Designing an antibody against spore-associated protein A

A tryptophan lies on a strand of spore-associated protein A from Streptomycetaceae, near a run of three glutamates. This aromatic, acidic patch is the site addressed by our binder, an antibody Fv. Every structure and outcome here comes from computation, with nothing measured by experiment.

Target sequence: MNGTYNGSCGAGYSEIDSLDISGYGRTFLTWNKSNGYNCVVTQKYGANDGPVALYYMTAWIQRTADGFEEEDKNLYRHYAGPVYANGRATCINWGGYVDDAPTGAYQFRSHCG

Starting antibody: VH: EVQLVESGGGLVQPKGSLKLSCAASGFPFRLESMNWVRQAPGKGLEWVARITPLSFGYVTYYADSVKDRFTISRDDSQSMLYLQMNNLKTEDTAMYYCVRGKPDYWGQGTSVTVSS VL: DIQMTQSPASLSASVGETVTITCRASGNIDNRLAWFQQKQGKSPQLLVYNANKLADGVPSRFSGSGSGTQYSLKINSLQPEDFGSYYCQHSYSFPYTFGGGTKLEIK

Structure prediction before any mutation:
Amino acid sequence: MNGTYNGSCGAGYSEIDSLDISGYGRTFLTWNKSNGYNCVVTQKYGANDGPVALYYMTAWIQRTADGFEEEDKNLYRHYAGPVYANGRATCINWGGYVDDAPTGAYQFRSHCG
Amino acid sequence: EVQLVESGGGLVQPKGSLKLSCAASGFPFRLESMNWVRQAPGKGLEWVARITPLSFGYVTYYADSVKDRFTISRDDSQSMLYLQMNNLKTEDTAMYYCVRGKPDYWGQGTSVTVSS
Amino acid sequence: DIQMTQSPASLSASVGETVTITCRASGNIDNRLAWFQQKQGKSPQLLVYNANKLADGVPSRFSGSGSGTQYSLKINSLQPEDFGSYYCQHSYSFPYTFGGGTKLEIK
């Protein structure tokens, strides 16, 4: 049940935080110091271990300063995202969801910088 | 098939109240941001309110023109969206649409007339 | 708030003509722009999303273009069923505001 960031945000992005989604998956927040972008990816636990089935999954990011928002929401086998926002000098809201978790996992006014 | 069916519109006097409902089906309602958009007779479209899904923490947003008078809410177990409208004014007279997403699907609308 | 300025407010054209409707945003919206068609007495329907992507079932005579703050909807070879009102809307940041609309009358 351990989820490790899969690198889907691409080169230059490093994990800076993550949240458990009620034991169904994990949403990861990454940061690219060279361009100032944050990126979110949500990964299902056990995606590499069992049968490949489709689950509704989301990854989202929002800037608090102006409300800019990106979301990836669909039936996926392994992960949702990447979604990006320029997070330089602003706080972000971010999170994710994996079916059939009772709640999403998210954080508001996070990583201001 | 996606369906959004609004109800609860009618004729109401100024300073009165009304609650609109929207029954959703054909998609995973719990995963969608939902909106109310209105259109005064012969006029353009005006966004009114938005509520995010459970994955976003059910955050609500309002147009300045309705802030503190209108309350958007949702019941994911019944796939219902609501708009409680209080202290109604004649300028609130419009067709009110239940709208999914950013938006991508519109209901047929329910008519609200605020008149003395 | 980002304001959408849509022009023209009204337009008359003949069947078979090509028309263009424009929207200007008061700030960059990075192609987060949709176009809607509203026929008399009906609710709006999505035509174009993300500035240039046609929604399912929309005829190829419709096309969207633009970037930054300037966007256009083009309708080639107008058909009788194309008359009605057209609206743009951005979804870049809250609130998601609409243009003032264009009433297209077929002559």

Numbering runs sequentially along each chain, not by an antibody scheme. The starting antibody is our first running best.

1. Q: What happens with heavy-chain Arg50Leu plus light-chain Arg32Ile and Tyr92Trp? A: The predicted effect is strongly negative, and no reliable pose emerges. Originally, light-chain Arg32 forms a salt bridge with target Glu70, while light-chain Tyr92 hydrogen-bonds to target Arg63 and rests against Phe68. Heavy-chain Arg50 only grazes target Glu69. Removing positive charges beside an acidic strand plausibly hurts, but no substitution is isolated.

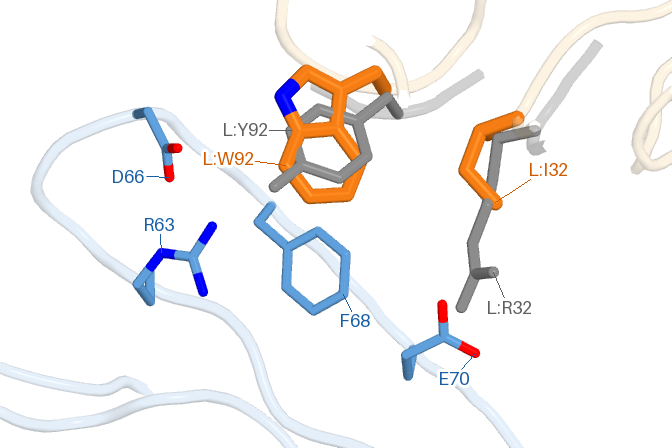
Light-chain Tyr92Trp and Arg32Ile are overlaid on the earlier pose, with old side chains gray, new ones orange, and target Arg63, Asp66, Phe68 and Glu70 blue. These views use one predicted model apiece and draw its polar contacts as dashes; the discussion ignores those that don't recur across predictions.

2. Q: What about heavy-chain Phe56Leu with light-chain Tyr92Phe and Phe94Leu? A: This mutant has a large negative predicted effect and cannot be placed with confidence. In the running best, heavy-chain Phe56 lies against target Trp60, Glu69 and Glu71, whereas light-chain Phe94 makes only marginal contact. Phenylalanine at light-chain 92 lacks tyrosine's hydroxyl, so losing the bond to target Arg63 is one possible cause.

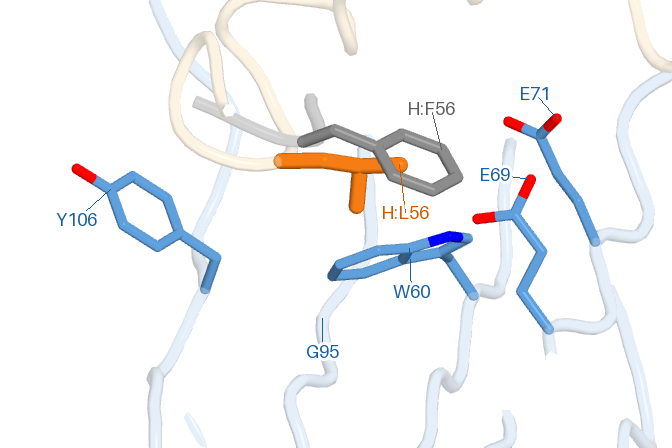
Heavy-chain Phe56Leu is shown with target Trp60, Glu69 and Glu71.

3. Q: How do heavy-chain Pro28Trp and Gly57Met fare alongside light-chain Tyr96Asn? A: The prediction is sharply negative, with no dependable pose. Beforehand, heavy-chain Pro28 sits against target Tyr56, heavy-chain Gly57 brushes target Tyr106, and light-chain Tyr96 scarcely reaches target Glu69. Proline and glycine often set loop shape, so bulky replacements may distort CDR-H1 and CDR-H2.

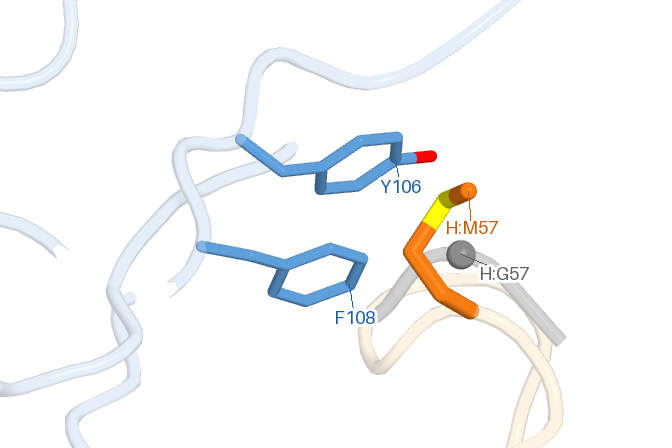
Heavy-chain Gly57Met appears beside target Tyr106 and Phe108.

4. Q: Suppose we combine heavy-chain Ser55Asp with light-chain Tyr92Arg and Ser93Gly? A: The predicted effect is strongly negative, leaving the new contacts uncertain. Heavy-chain Ser55 ordinarily makes a backbone hydrogen bond with target Trp60 and touches Tyr97, while light-chain Ser93 skims target Asp66 through Phe68. Aspartate adds negative charge to an acidic neighbourhood, and the new arginine could face target Arg63, so repulsion may contribute.

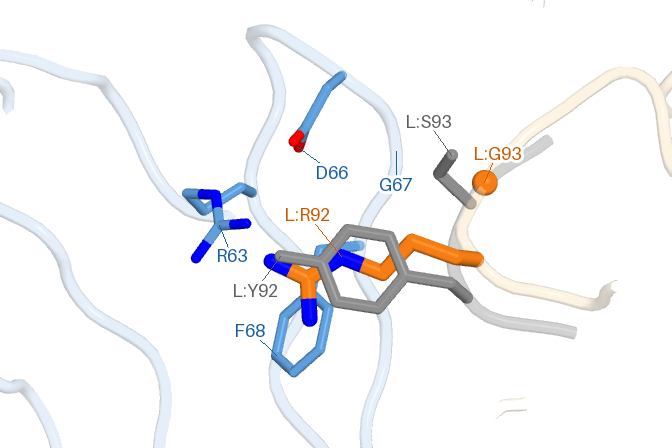
Light-chain Tyr92Arg and Ser93Gly are overlaid on the earlier pose near target Arg63, Asp66, Gly67 and Phe68.

5. Q: What does heavy-chain Leu31His do in CDR-H1? A: The predicted effect is neutral, and the running best stays. Like leucine, histidine nestles against target Tyr56 and Tyr97 and has a backbone hydrogen bond with Lys73. Elsewhere, CDR-L3 gains contacts with target Asp66 and Gly67, while heavy-chain Pro28 leaves target Tyr56. Either side chain seems to suit these aromatic rings.

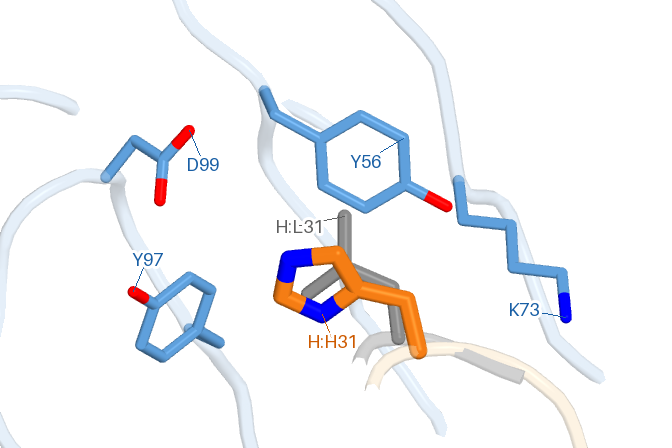
Heavy-chain Leu31His is drawn among target Tyr56, Lys73, Tyr97 and Asp99.

6. Q: And heavy-chain Val59Ala, in CDR-H2? A: The predicted effect is positive, and this mutant becomes the running best. Alanine still meets target Phe108, as valine does. Meanwhile, heavy-chain Lys102 settles against target Glu69, light-chain Ser93 contacts target Asp66, and light-chain Phe94 hydrogen-bonds to that aspartate, backbone to backbone. The smaller side chain may let the antibody seat more closely.

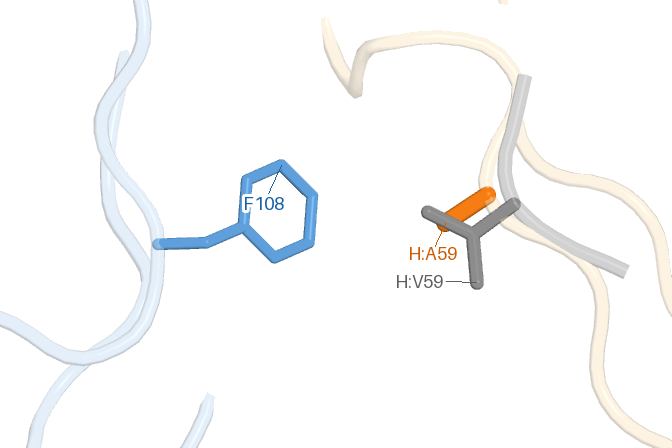
Heavy-chain Val59Ala is shown next to target Phe108.

7. Q: With heavy-chain Ala59 carried forward, what follows from heavy-chain Ser33Arg and Arg50Gln plus light-chain Phe94Thr? A: The predicted effect is negative. Heavy-chain Arg33 forms a salt bridge with target Glu69, which serine hardly reaches, but Gln50 gives up the bridge that Arg50 makes to that glutamate in the running best. Light-chain Thr94 loses the contacts with target Asp66 and Gly67. Despite gains elsewhere, heavy-chain Ala59 and Tyr61 also part from target Phe108 and Gln62, suggesting a less favorable seating.

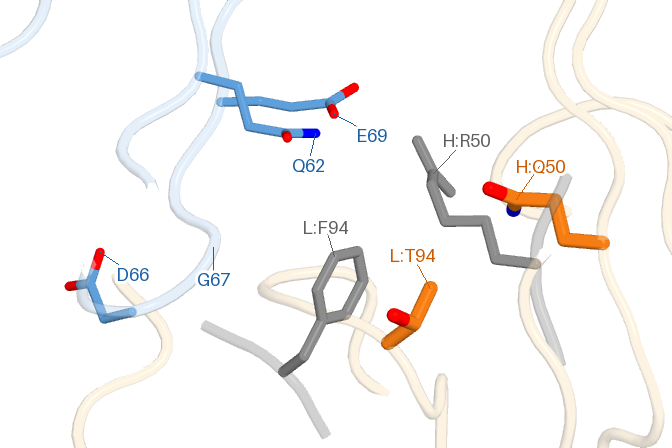
Light-chain Phe94Thr and heavy-chain Arg50Gln appear with target Gln62, Asp66, Gly67 and Glu69.

8. Q: How does heavy-chain Leu31His behave now that Ala59 is present? A: The prediction is essentially unchanged, so leucine stays. Histidine keeps the packing against target Tyr56 and Tyr97 and the backbone bond with Lys73. Packing against that lysine disappears, as does the contact between heavy-chain Pro28 and target Tyr56, apparently at little cost.

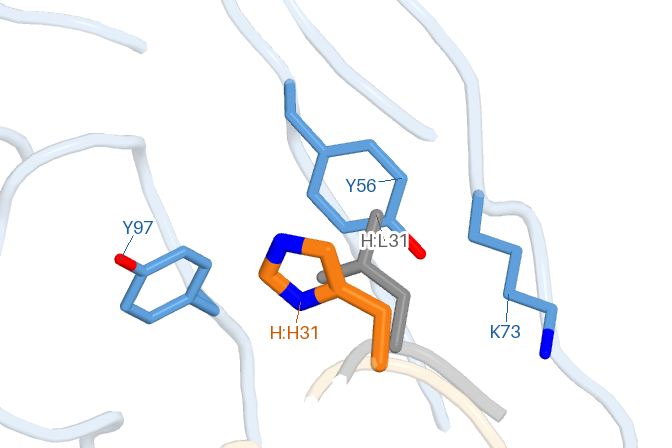
Heavy-chain Leu31His is shown with target Tyr56, Lys73 and Tyr97.

9. Q: What would you expect from heavy-chain Pro53Lys, in CDR-H2? A: A large negative effect is predicted. Proline has no lasting target contact, whereas lysine forms a salt bridge with target Glu71 but also approaches the positive Lys73. Heavy-chain Pro28 loses target Tyr56. In this background, repulsion or altered loop shape may outweigh the new bridge.

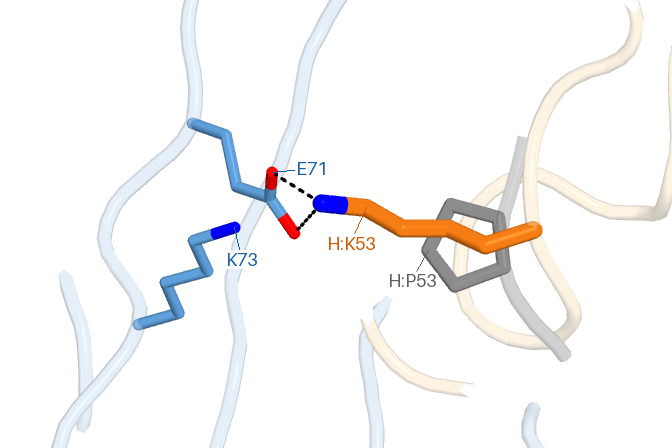
Heavy-chain Pro53Lys appears beside target Glu71 and Lys73.

10. Q: How about heavy-chain Lys102Tyr, in CDR-H3? A: Its predicted effect is strongly negative, and the complex has no trustworthy arrangement. Lysine lies along target Glu69 and hydrogen-bonds to its backbone. A flexible, positive side chain probably suits this acidic strand better than a bulky neutral ring.

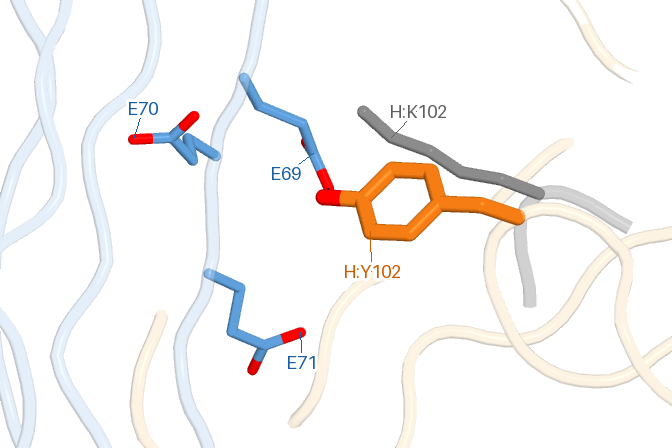
Heavy-chain Lys102Tyr is drawn with target Glu69, Glu70 and Glu71.

11. Q: What comes of light-chain Ser93Asp, in CDR-L3? A: The prediction turns steeply negative, without a convincing pose. Serine sits against target Asp66, so the substitution would likely bring negative charges together.

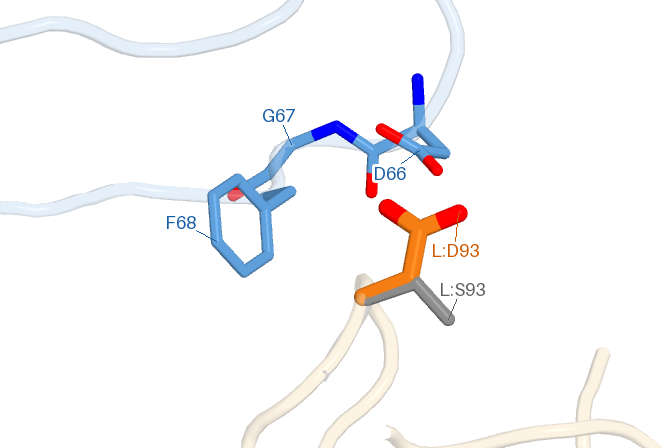
Light-chain Ser93Asp is overlaid on the earlier pose beside target Asp66, Gly67 and Phe68.

12. Q: What if light-chain Arg32Asn, Tyr92Met and Ser93Asn come together? A: The predicted effect is strongly negative, and the mutant's placement is unresolved. In the running best, light-chain Arg32 and Tyr92 both lean on target Phe68 while engaging Glu70 and Arg63 respectively, and light-chain Ser93 meets target Asp66. Much of the light-chain interface changes at once, so we cannot apportion the loss.

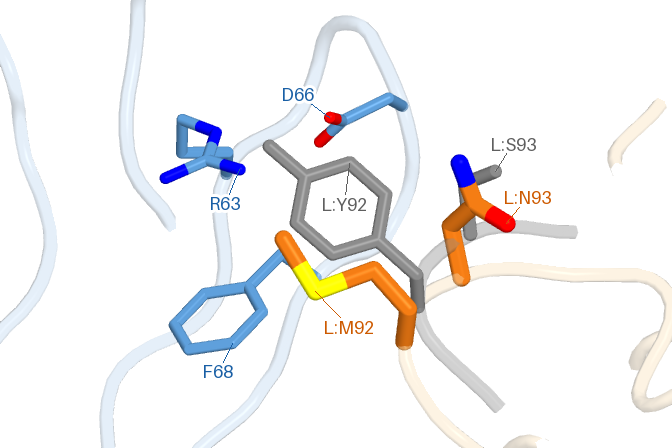
Light-chain Tyr92Met and Ser93Asn are shown near target Arg63, Asp66 and Phe68.

13. Q: Where does heavy-chain Arg30His with light-chain Tyr92Asn and Ser93Phe take us? A: To a large negative predicted effect, with no credible pose. Histidine, shorter and mostly neutral, is unlikely to preserve the arginine's salt bridge with target Asp99. The light-chain substitutions remove a ring beside target Phe68 and add bulk beside Asp66. Any of these could matter.

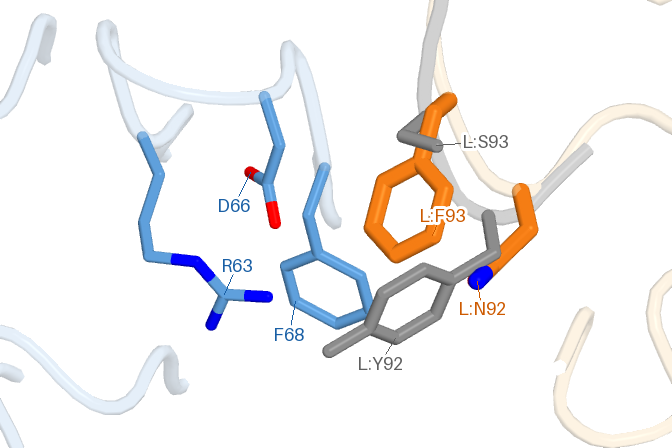
Light-chain Ser93Phe and Tyr92Asn appear with target Arg63, Asp66 and Phe68.

14. Q: What does light-chain Tyr92Met do alone? A: The predicted effect is strongly negative. Methionine preserves the packing against target Phe68 but loses the hydrogen bond to Arg63. With the substitution isolated, we can infer that hydrophobic contact is not enough here, which fits the earlier mutants at this position.

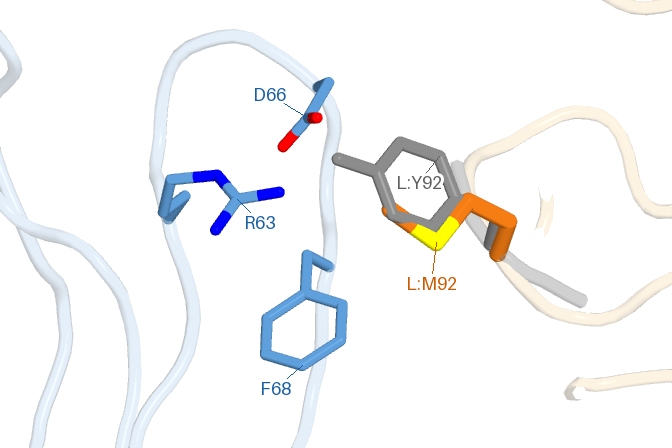
Light-chain Tyr92Met is drawn beside target Arg63, Asp66 and Phe68.

15. Q: How do heavy-chain Ser33Asn and Ser55Thr combine with light-chain Arg32Gly? A: Their predicted effect is heavily negative, and no pose is well supported. Glycine removes the side chain that engages target Phe68 and Glu70. Threonine adds a methyl group where heavy-chain Ser55 meets target Trp60 and Tyr97, while heavy-chain Ser33 has little contact to lose. Lost charge pairing and crowding are both plausible.

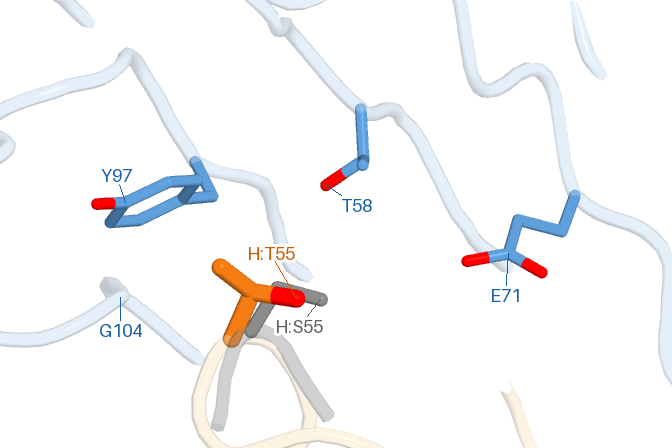
Heavy-chain Ser55Thr is overlaid on the earlier pose among target Thr58, Glu71, Tyr97 and Gly104.

16. Q: What happens with heavy-chain Leu31His, Pro53Lys and Phe56Met together? A: The predicted effect is positive, making this the running best. Heavy-chain His31 stays against target Tyr56 and Tyr97, though its contacts with Lys73 go. Heavy-chain Lys53 again bridges to target Glu71 near Lys73, and heavy-chain Met56 preserves phenylalanine's packing against target Trp60 and Glu69. Heavy-chain Leu54 gains target Tyr97, while heavy-chain Pro28 and Lys102 lose packing. Alone, the histidine is neutral and the lysine strongly negative. Perhaps flexible methionine lets CDR-H2 accommodate the lysine, but it is never tested alone, and the contacts do not settle the matter.

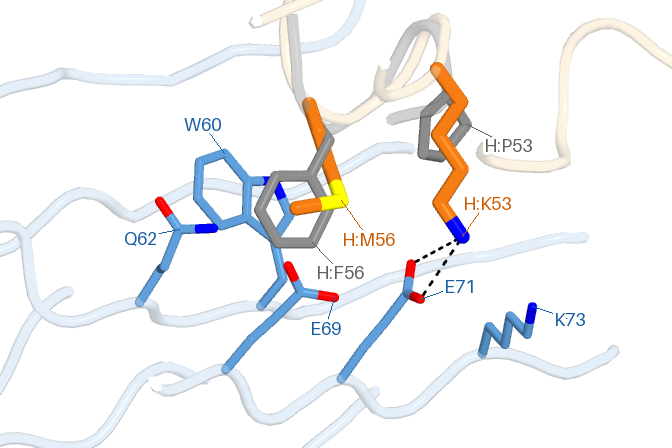
Heavy-chain Phe56Met and Pro53Lys are shown with target Trp60, Gln62, Glu69, Glu71 and Lys73.

The overall best carries heavy-chain Leu31His, Pro53Lys, Phe56Met and Val59Ala. Their predicted effect relative to the start is strongly positive, and the interface is modelled with confidence.

Final antibody: VH: EVQLVESGGGLVQPKGSLKLSCAASGFPFRHESMNWVRQAPGKGLEWVARITKLSMGYATYYADSVKDRFTISRDDSQSMLYLQMNNLKTEDTAMYYCVRGKPDYWGQGTSVTVSS VL: DIQMTQSPASLSASVGETVTITCRASGNIDNRLAWFQQKQGKSPQLLVYNANKLADGVPSRFSGSGSGTQYSLKINSLQPEDFGSYYCQHSYSFPYTFGGGTKLEIK

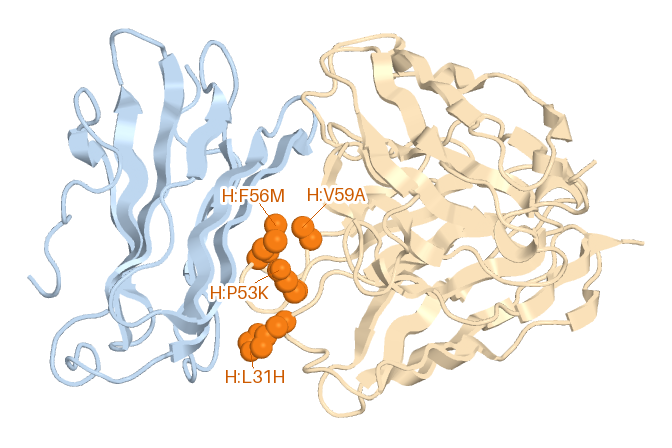
The whole complex shows the target in pale blue and the antibody in pale orange, with side chains that differ from the start as orange spheres.

So what does this target want? The predictions favor complementary charges: heavy-chain Arg30, Arg50 and Glu32 opposite target Asp99, Glu69 and Lys73, and light-chain Arg32 opposite target Glu70, although none is tested singly. Single substitutions support keeping lysine at heavy-chain 102, tyrosine at light-chain 92 for target Arg63 and Phe68, and small, neutral serine at light-chain 93.

Against the target's aromatic residues, they favor leucine or histidine at heavy-chain 31 for Tyr56 and Tyr97, and alanine at heavy-chain 59 for Phe108. Heavy-chain Leu54, Ser55 and Met56 cover target Tyr97 and Trp60.

They argue against acid beside target Asp66, stripping positive charge from opposite the glutamate strand, and sacrificing the hydrogen bond to target Arg63. Heavy-chain Lys53 is favored only in the company of His31 and Met56, so judge a new salt bridge together with the loop that carries it.